Nanobody variants against a Streptomyces colicin immunity domain-containing protein

The starting design was a nanobody (VHH) modelled against a colicin immunity domain-containing protein from Streptomyces. Every effect on binding described here comes from a calculation on a predicted structure, and nothing was measured experimentally.

Target sequence: MNDKAARPRHWKTAREVPEGSGAGMQLDLMRRLSRAEIRPGRFAKQWLDARRKALNEGERIGDHLCRALNQVFYALDEYAIDPAFREDGDTTDAELLDIVNRTLARIDGTGMK

Starting nanobody: ELQLVESGGGLVQAGGSLTVSCAASGRAIDGYHLGWSRQAPGKERELVAGISFAGRTYYADSVKGRFTISRDNAKNTLYLQMNSLKPEDTAMYYCAATDGGVSLKKLGEAAEYWGQGTQVTVSG

This is the structural model for those sequences.
Amino acid sequence: MNDKAARPRHWKTAREVPEGSGAGMQLDLMRRLSRAEIRPGRFAKQWLDARRKALNEGERIGDHLCRALNQVFYALDEYAIDPAFREDGDTTDAELLDIVNRTLARIDGTGMK
Amino acid sequence: ELQLVESGGGLVQAGGSLTVSCAASGRAIDGYHLGWSRQAPGKERELVAGISFAGRTYYADSVKGRFTISRDNAKNTLYLQMNSLKPEDTAMYYCAATDGGVSLKKLGEAAEYWGQGTQVTVSG
């Protein structure tokens, strides 16, 4: 059996996502933010790096997980890491945390089978 | 490392149109805010257009309605379509990029990556 030929980067659910994958790093970072183990600014930078890794490596995830991660992606679009470059209406640290927590609840709750 | 190279500048008559391009290499542009700044001789550099990684746009008042910024992540390229050009648009045009960690309007102040520029000259 040729295990090298069977190296898929396709995962439907968060449970199936390997820790070392780009998507796995995104999920881990979200859980660390939720547990106050990483600051929001560092989270934002590392999470976007993990997304680029996922894209570069051709990772594909199920629609529900994809939509959930996109909520965080679009929230980060308006998030300024450095307050000096912030504008009125930008996503705040508290709003980012709230979006991440709601996204995790959605991911964990849709695992309700 | 992200590298940016502009092209497509040239001489054009007032009222004319021109598209400038910025080819990125070294990294995918996904997750970067991108923009165009310009600088005329004796003037300060100004951000004329920006586009966020999610596709939100910003335009300086002086170019609004005449310029269109767009990005093609698959080709790793940023574009600026310039219509109804005026002599006042004559400048060196620079491509800029930064992480999504800044507001789009502040891109010109915060950009970490810059191209070498392409000259646009509007005669008229």

Residues are numbered sequentially along each chain, not by an antibody scheme. The binder's CDR1 lay against helical target residues Arg52 and Leu55. In CDR2, Phe53 nestled among target Leu48, Phe73, Leu76 and Asp77, while the Ser52 side chain and nearby backbone hydrogen-bonded to that aspartate. CDR3 formed a salt bridge from Asp99 to target Lys45, then followed a target loop containing Ile81, Phe85 and Glu87. Each design was made from the best one so far, called the parent, and compared with it.

Glu109→Arg reversed the charge of a CDR3 residue that only grazed target Phe85. Predicted binding was reduced. The arginine found no lasting partner, and binder Ser103 traded its hydrogen bonds to the target backbone for one to the Glu87 side chain. The effect may have been indirect, through the shape of CDR3.

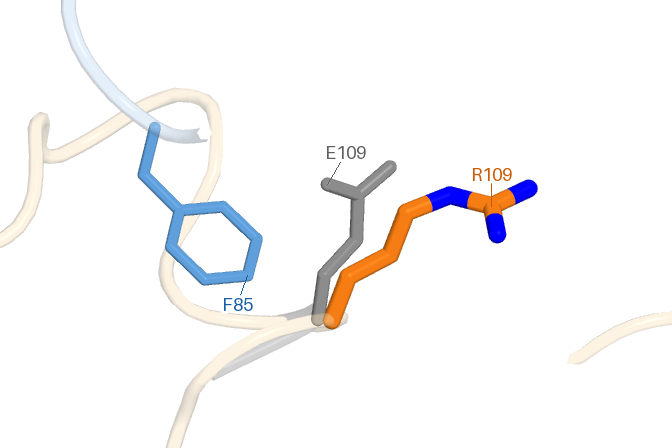
Glu109→Arg beside target Phe85, with the old side chain in gray, the new one in orange and the target in blue. These views use one predicted model apiece and draw its polar contacts as dashes; the text follows the consensus of the predictions, so the two can differ.

Phe53→Lys replaced the CDR2 ring seated against target Leu48, Phe73, Leu76 and Asp77. This design ranked far lower. Lysine kept the backbone hydrogen bond to Asp77 but packed only against Leu48 and Phe73. A flexible, charged chain is probably a poor filling for this largely hydrophobic patch.

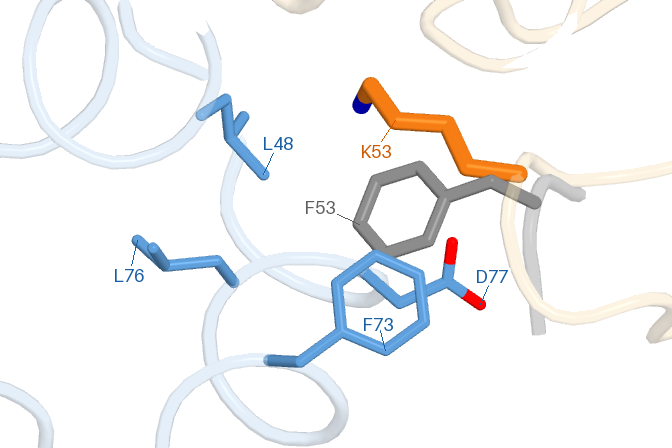
Phe53→Lys among target Leu48, Phe73, Leu76 and Asp77.

Thr98→Lys changed a CDR3 residue that had no stable contact with the target. Predicted binding improved, and the design became the parent. The lysine made no stable contact either. Further along the loop, binder Ser103 and Lys106 gained packing against target Arg86 and Glu87, respectively, although Ser103 lost hydrogen bonds. These mixed changes do not clearly explain the gain.

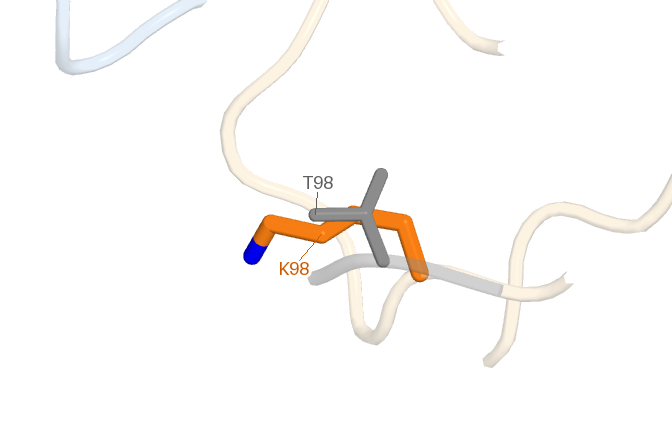
Thr98→Lys, with no target residue near enough to be drawn.

Gly100→Tyr put a large ring at a CDR3 position that had just brushed target Leu48. The design ranked lower, even though the tyrosine lay against target Ala44, Lys45, Leu48 and Ile81 and hydrogen-bonded to the Lys45 backbone. The loop may need the small size or backbone freedom of glycine more than it needs added contact.

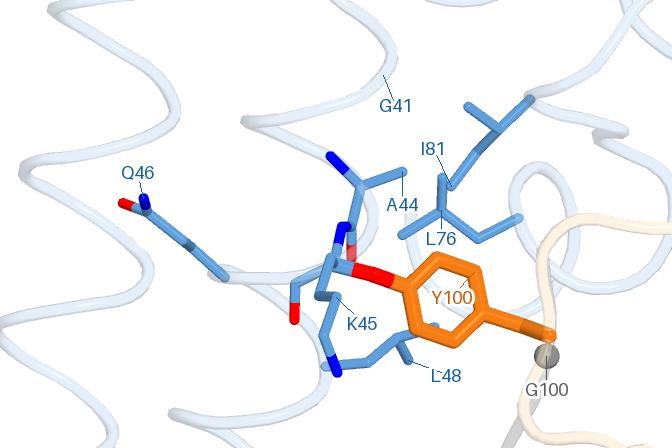
Gly100→Tyr with nearby target residues, including Ala44, Lys45, Leu48 and Ile81.

Asp99→Lys reversed a CDR3 charge that, in this parent, sat near the likewise negative target Asp49. Predicted binding was sharply reduced. Lysine formed a salt bridge with Asp49 but also came close to positive target Arg52. With target Lys45 nearby as well, the site probably favors an acid on balance.

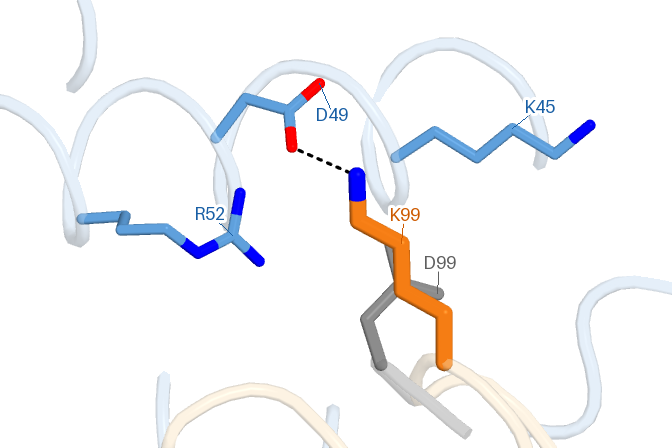
Asp99→Lys near target Lys45, Asp49 and Arg52.

Ala28→Thr enlarged a CDR1 residue that had made no persistent target contact. The design ranked higher and became the parent, now carrying Thr28 and Lys98. Threonine rested against target Arg52, so its extra reach plausibly helped, though several CDR3 contacts shifted too.

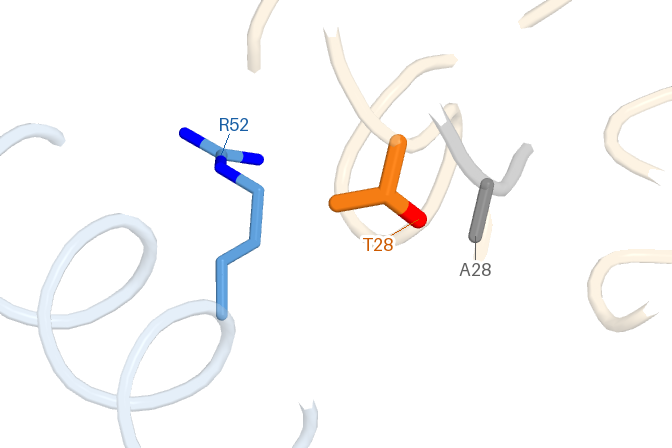
Ala28→Thr beside target Arg52.

Asp30→Glu lengthened a CDR1 acid that touched target Arg51 and Leu55, formed a salt bridge with Arg51 and hydrogen-bonded through its backbone to target Arg52. Predicted binding was essentially unchanged, and Asp30 was kept. Glutamate preserved the polar interactions while its packing moved from Arg51 to Arg52, suggesting that either acid can serve here.

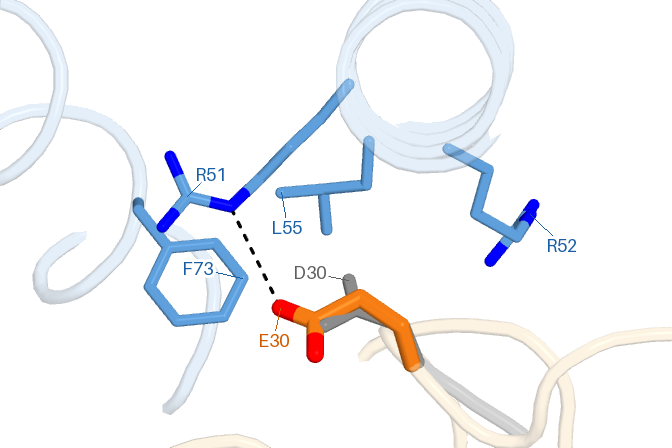
Asp30→Glu with target Arg51, Arg52, Leu55 and Phe73.

Tyr32→Ile/Ala110→Leu altered a CDR1 ring lying on target Arg52 and a CDR3 methyl group lying on target Phe85. The pair ranked lower than the parent. Leu110 still met Phe85, but Ile32 had no lasting contact, and binder Asp30 lost its backbone hydrogen bond to Arg52. A looser hold on that arginine or extra bulk beside Phe85 could be responsible, and this design could not separate them.

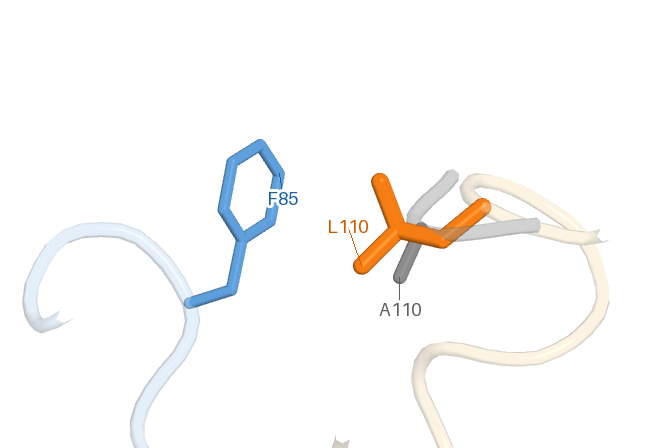
Ala110→Leu beside target Phe85.

Gly100→Val added a branched side chain where the binder's glycine lightly touched target Leu48 and Ile81. Predicted binding was reduced. Valine packed against target Ala44, Lys45 and Leu48, while neighboring binder Asp99 lost the salt bridge it made to target Arg52 in this parent. As with tyrosine, filling the space seemed to cost the loop more than the packing returned.

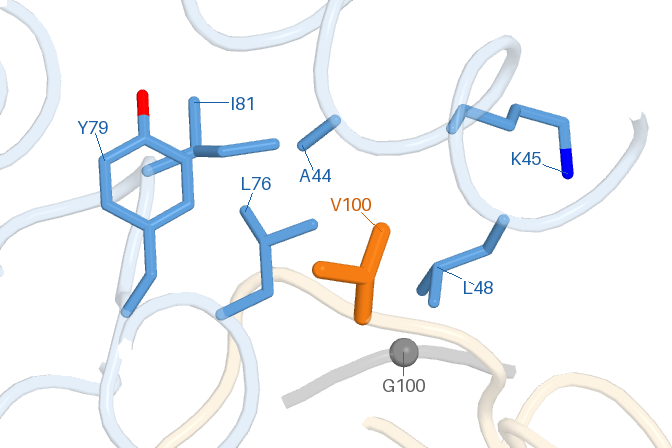
Gly100→Val with nearby target residues, including Ala44, Lys45 and Leu48.

Ser103→Thr added a methyl group to the CDR3 serine that lay against target Glu87 and hydrogen-bonded to it. The design ranked far lower. Threonine lost those contacts and touched target Asp90 instead, and the bridge from binder Asp99 to target Arg52 disappeared. Keeping a hydroxyl was not enough, perhaps because branching changed how the loop sat.

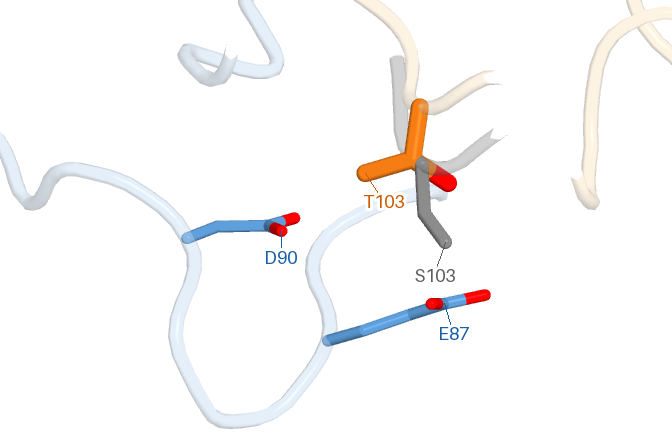
Ser103→Thr near target Glu87 and Asp90.

Asp99→Glu/Gly100→Asp changed both the CDR3 acid paired with target Arg52 and the glycine skimming target Leu48 and Ile81. Predicted binding was greatly reduced. Glu99 kept the Arg52 bridge, and Asp100 gained one to target Lys45 while packing against Ile81. However, the backbone hydrogen bond between binder Gly101 and Ile81 was lost, as was the bond from binder Ser103 to target Glu87. The new charge pair apparently could not offset a disturbed loop, though neither substitution can be blamed alone.

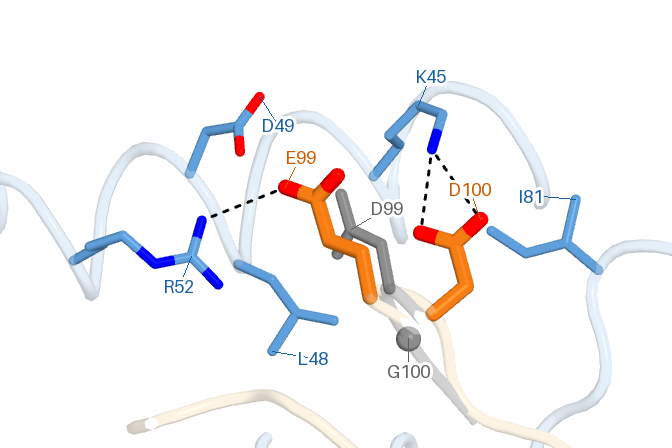
Asp99→Glu/Gly100→Asp with target Lys45, Leu48, Asp49, Arg52 and Ile81.

Thr28→Gln/Tyr32→Trp enlarged CDR1 residues that both leaned on target Arg52. This combination ranked lower. Each new side chain made only glancing contact with the arginine, which also lost its salt bridge to binder Asp99. Together they probably fitted less well around Arg52, but their separate effects are unknown.

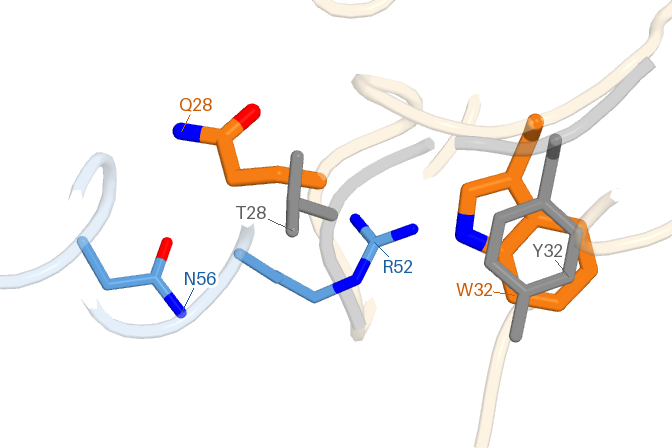
Thr28→Gln/Tyr32→Trp near target Arg52 and Asn56.

Thr28→Tyr placed a ring where the binder's threonine met target Arg52. The design ranked about level with the parent, so Thr28 stayed. Tyrosine retained that contact, extended to target Leu55 and Asn56, and hydrogen-bonded to Asn56. Reaching Arg52 may be most of what this position has to offer.

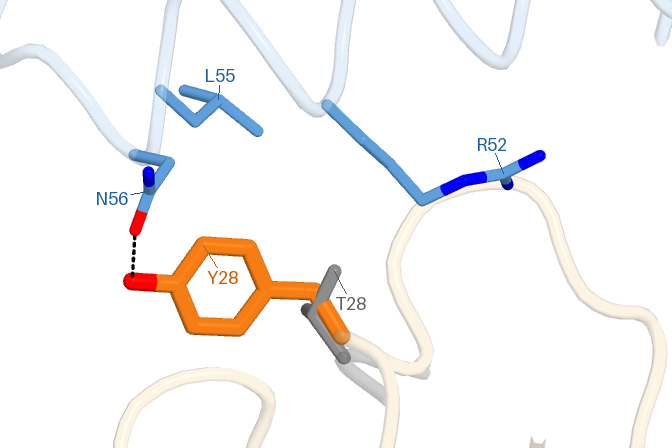
Thr28→Tyr with target Arg52, Leu55 and Asn56.

His33→Ala/Ala54→Gly trimmed binder side chains around target Asp77. His33 in CDR1 had touched that aspartate and hydrogen-bonded to its backbone, while Ala54 in CDR2 had touched both it and target Tyr74. Predicted binding improved, and both substitutions passed into the new parent. Ala33 had no stable target contact, and Gly54 kept only the backbone hydrogen bond to Asp77. Lost contacts do not explain a gain. Less crowding may have let CDR2 settle better, but neither substitution was tried alone.

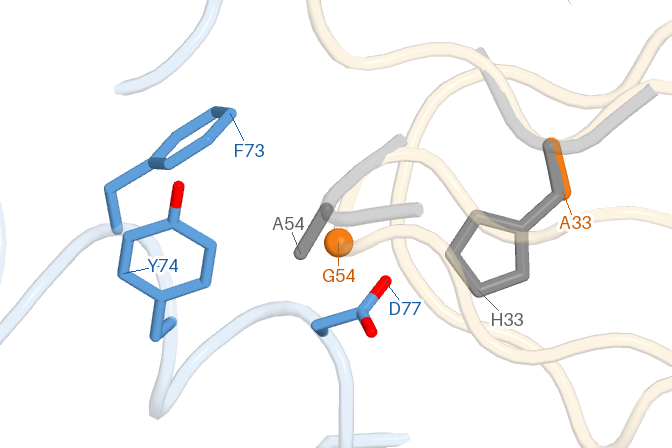
His33→Ala/Ala54→Gly near target Phe73, Tyr74 and Asp77.

Asp99→Lys was then made in this parent, where the binder's aspartate bridged target Lys45 and Arg52 while lying near target Asp49. It ranked far lower. Lysine again paired with Asp49 and approached Arg52, and in CDR1, Arg27 lost its salt bridge to Asp49 and Thr28 its packing on Arg52. The same result in two backgrounds supports a preference for negative charge here.

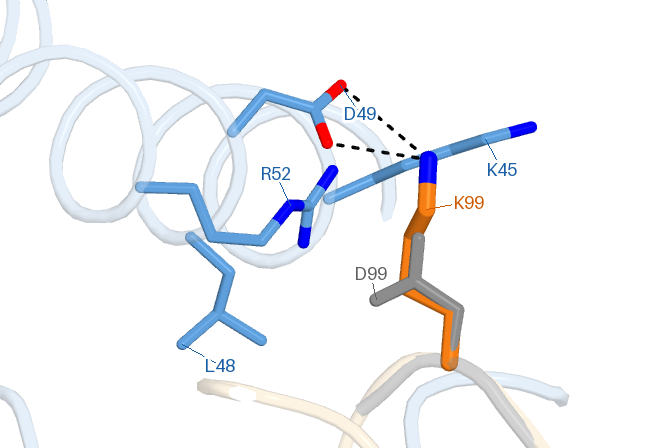
Asp99→Lys with target Lys45, Leu48, Asp49 and Arg52.

Asp99→Gly/Ser103→Leu removed the CDR3 acid that bridged target Lys45 and Arg52, along with the hydroxyl bonded to target Glu87. Predicted binding was strongly reduced. Gly99 merely brushed target Ile81, and Leu103 lay against Glu87 without a hydrogen bond. The loss of polar interactions is a likely cause, with each position's share unresolved.

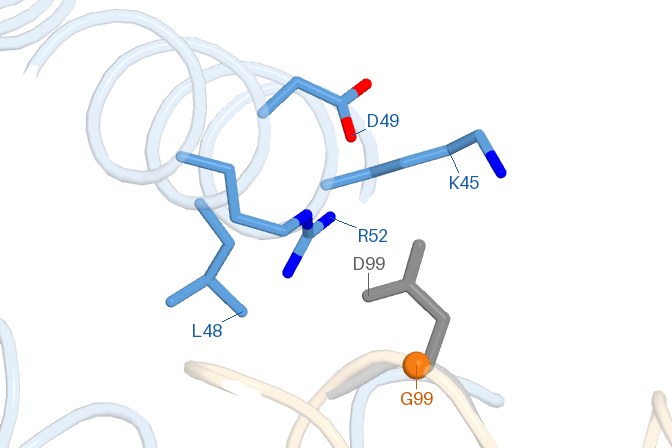
Asp99→Gly with target Lys45, Leu48, Asp49 and Arg52.

Tyr32→Val shrank the CDR1 ring resting on target Arg52 to a small branched group. Predicted binding was about the same, and the parent was retained. Valine scarcely reached Arg52, and the salt bridges from binder Arg27 to target Asp49 and from binder Asp99 to target Lys45 were lost. The ring thus appeared dispensable in this background, which cautions against blaming position 32 alone for the earlier paired results.

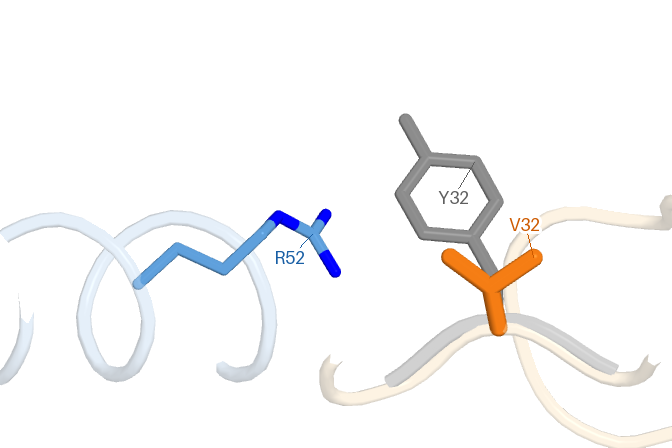
Tyr32→Val beside target Arg52.

The best design overall carried Ala28→Thr/His33→Ala/Ala54→Gly/Thr98→Lys. It ranked far higher than the start, and its interface was predicted with confidence.

Final nanobody: ELQLVESGGGLVQAGGSLTVSCAASGRTIDGYALGWSRQAPGKERELVAGISFGGRTYYADSVKGRFTISRDNAKNTLYLQMNSLKPEDTAMYYCAAKDGGVSLKKLGEAAEYWGQGTQVTVSG

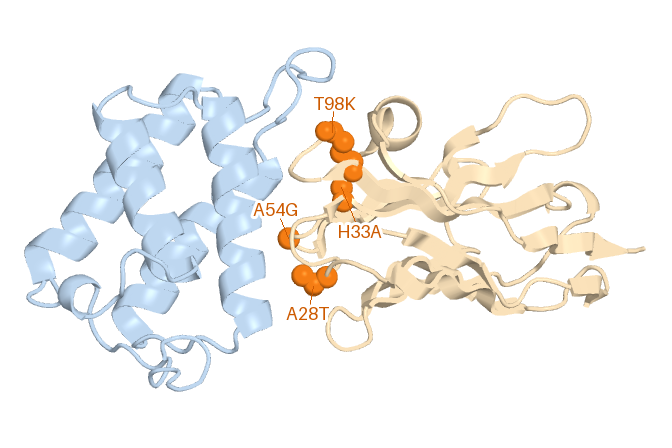
The whole final complex, with the target in pale blue, the binder in pale orange and the side chains that differ from the start as orange spheres.

Against this target, the predictions favor a hydrophobic ring at binder position 53, covering target Leu48, Phe73 and Leu76, with binder Ser52 and the CDR2 backbone bonded to target Asp77. Nearby, the small binder residues Ala33 and Gly54 are favored as a pair. In CDR1, they favor a residue at 28 that packs against target Arg52, as threonine and tyrosine do. Either acid suits binder position 30 opposite target Arg51, and position 32 accepts tyrosine or valine.

In CDR3, the predictions favor Asp99 facing target Lys45 and Arg52, glycine at 100, the Gly101 backbone paired with target Ile81, and a small, unbranched serine at 103 beside target Glu87. Lysine is preferred to threonine at binder position 98, for reasons the contacts leave unclear. The binder changes to avoid are positive charge at 53, 99 or 109, a larger residue at 103, and added bulk at 100, even when it brings new contacts with the target.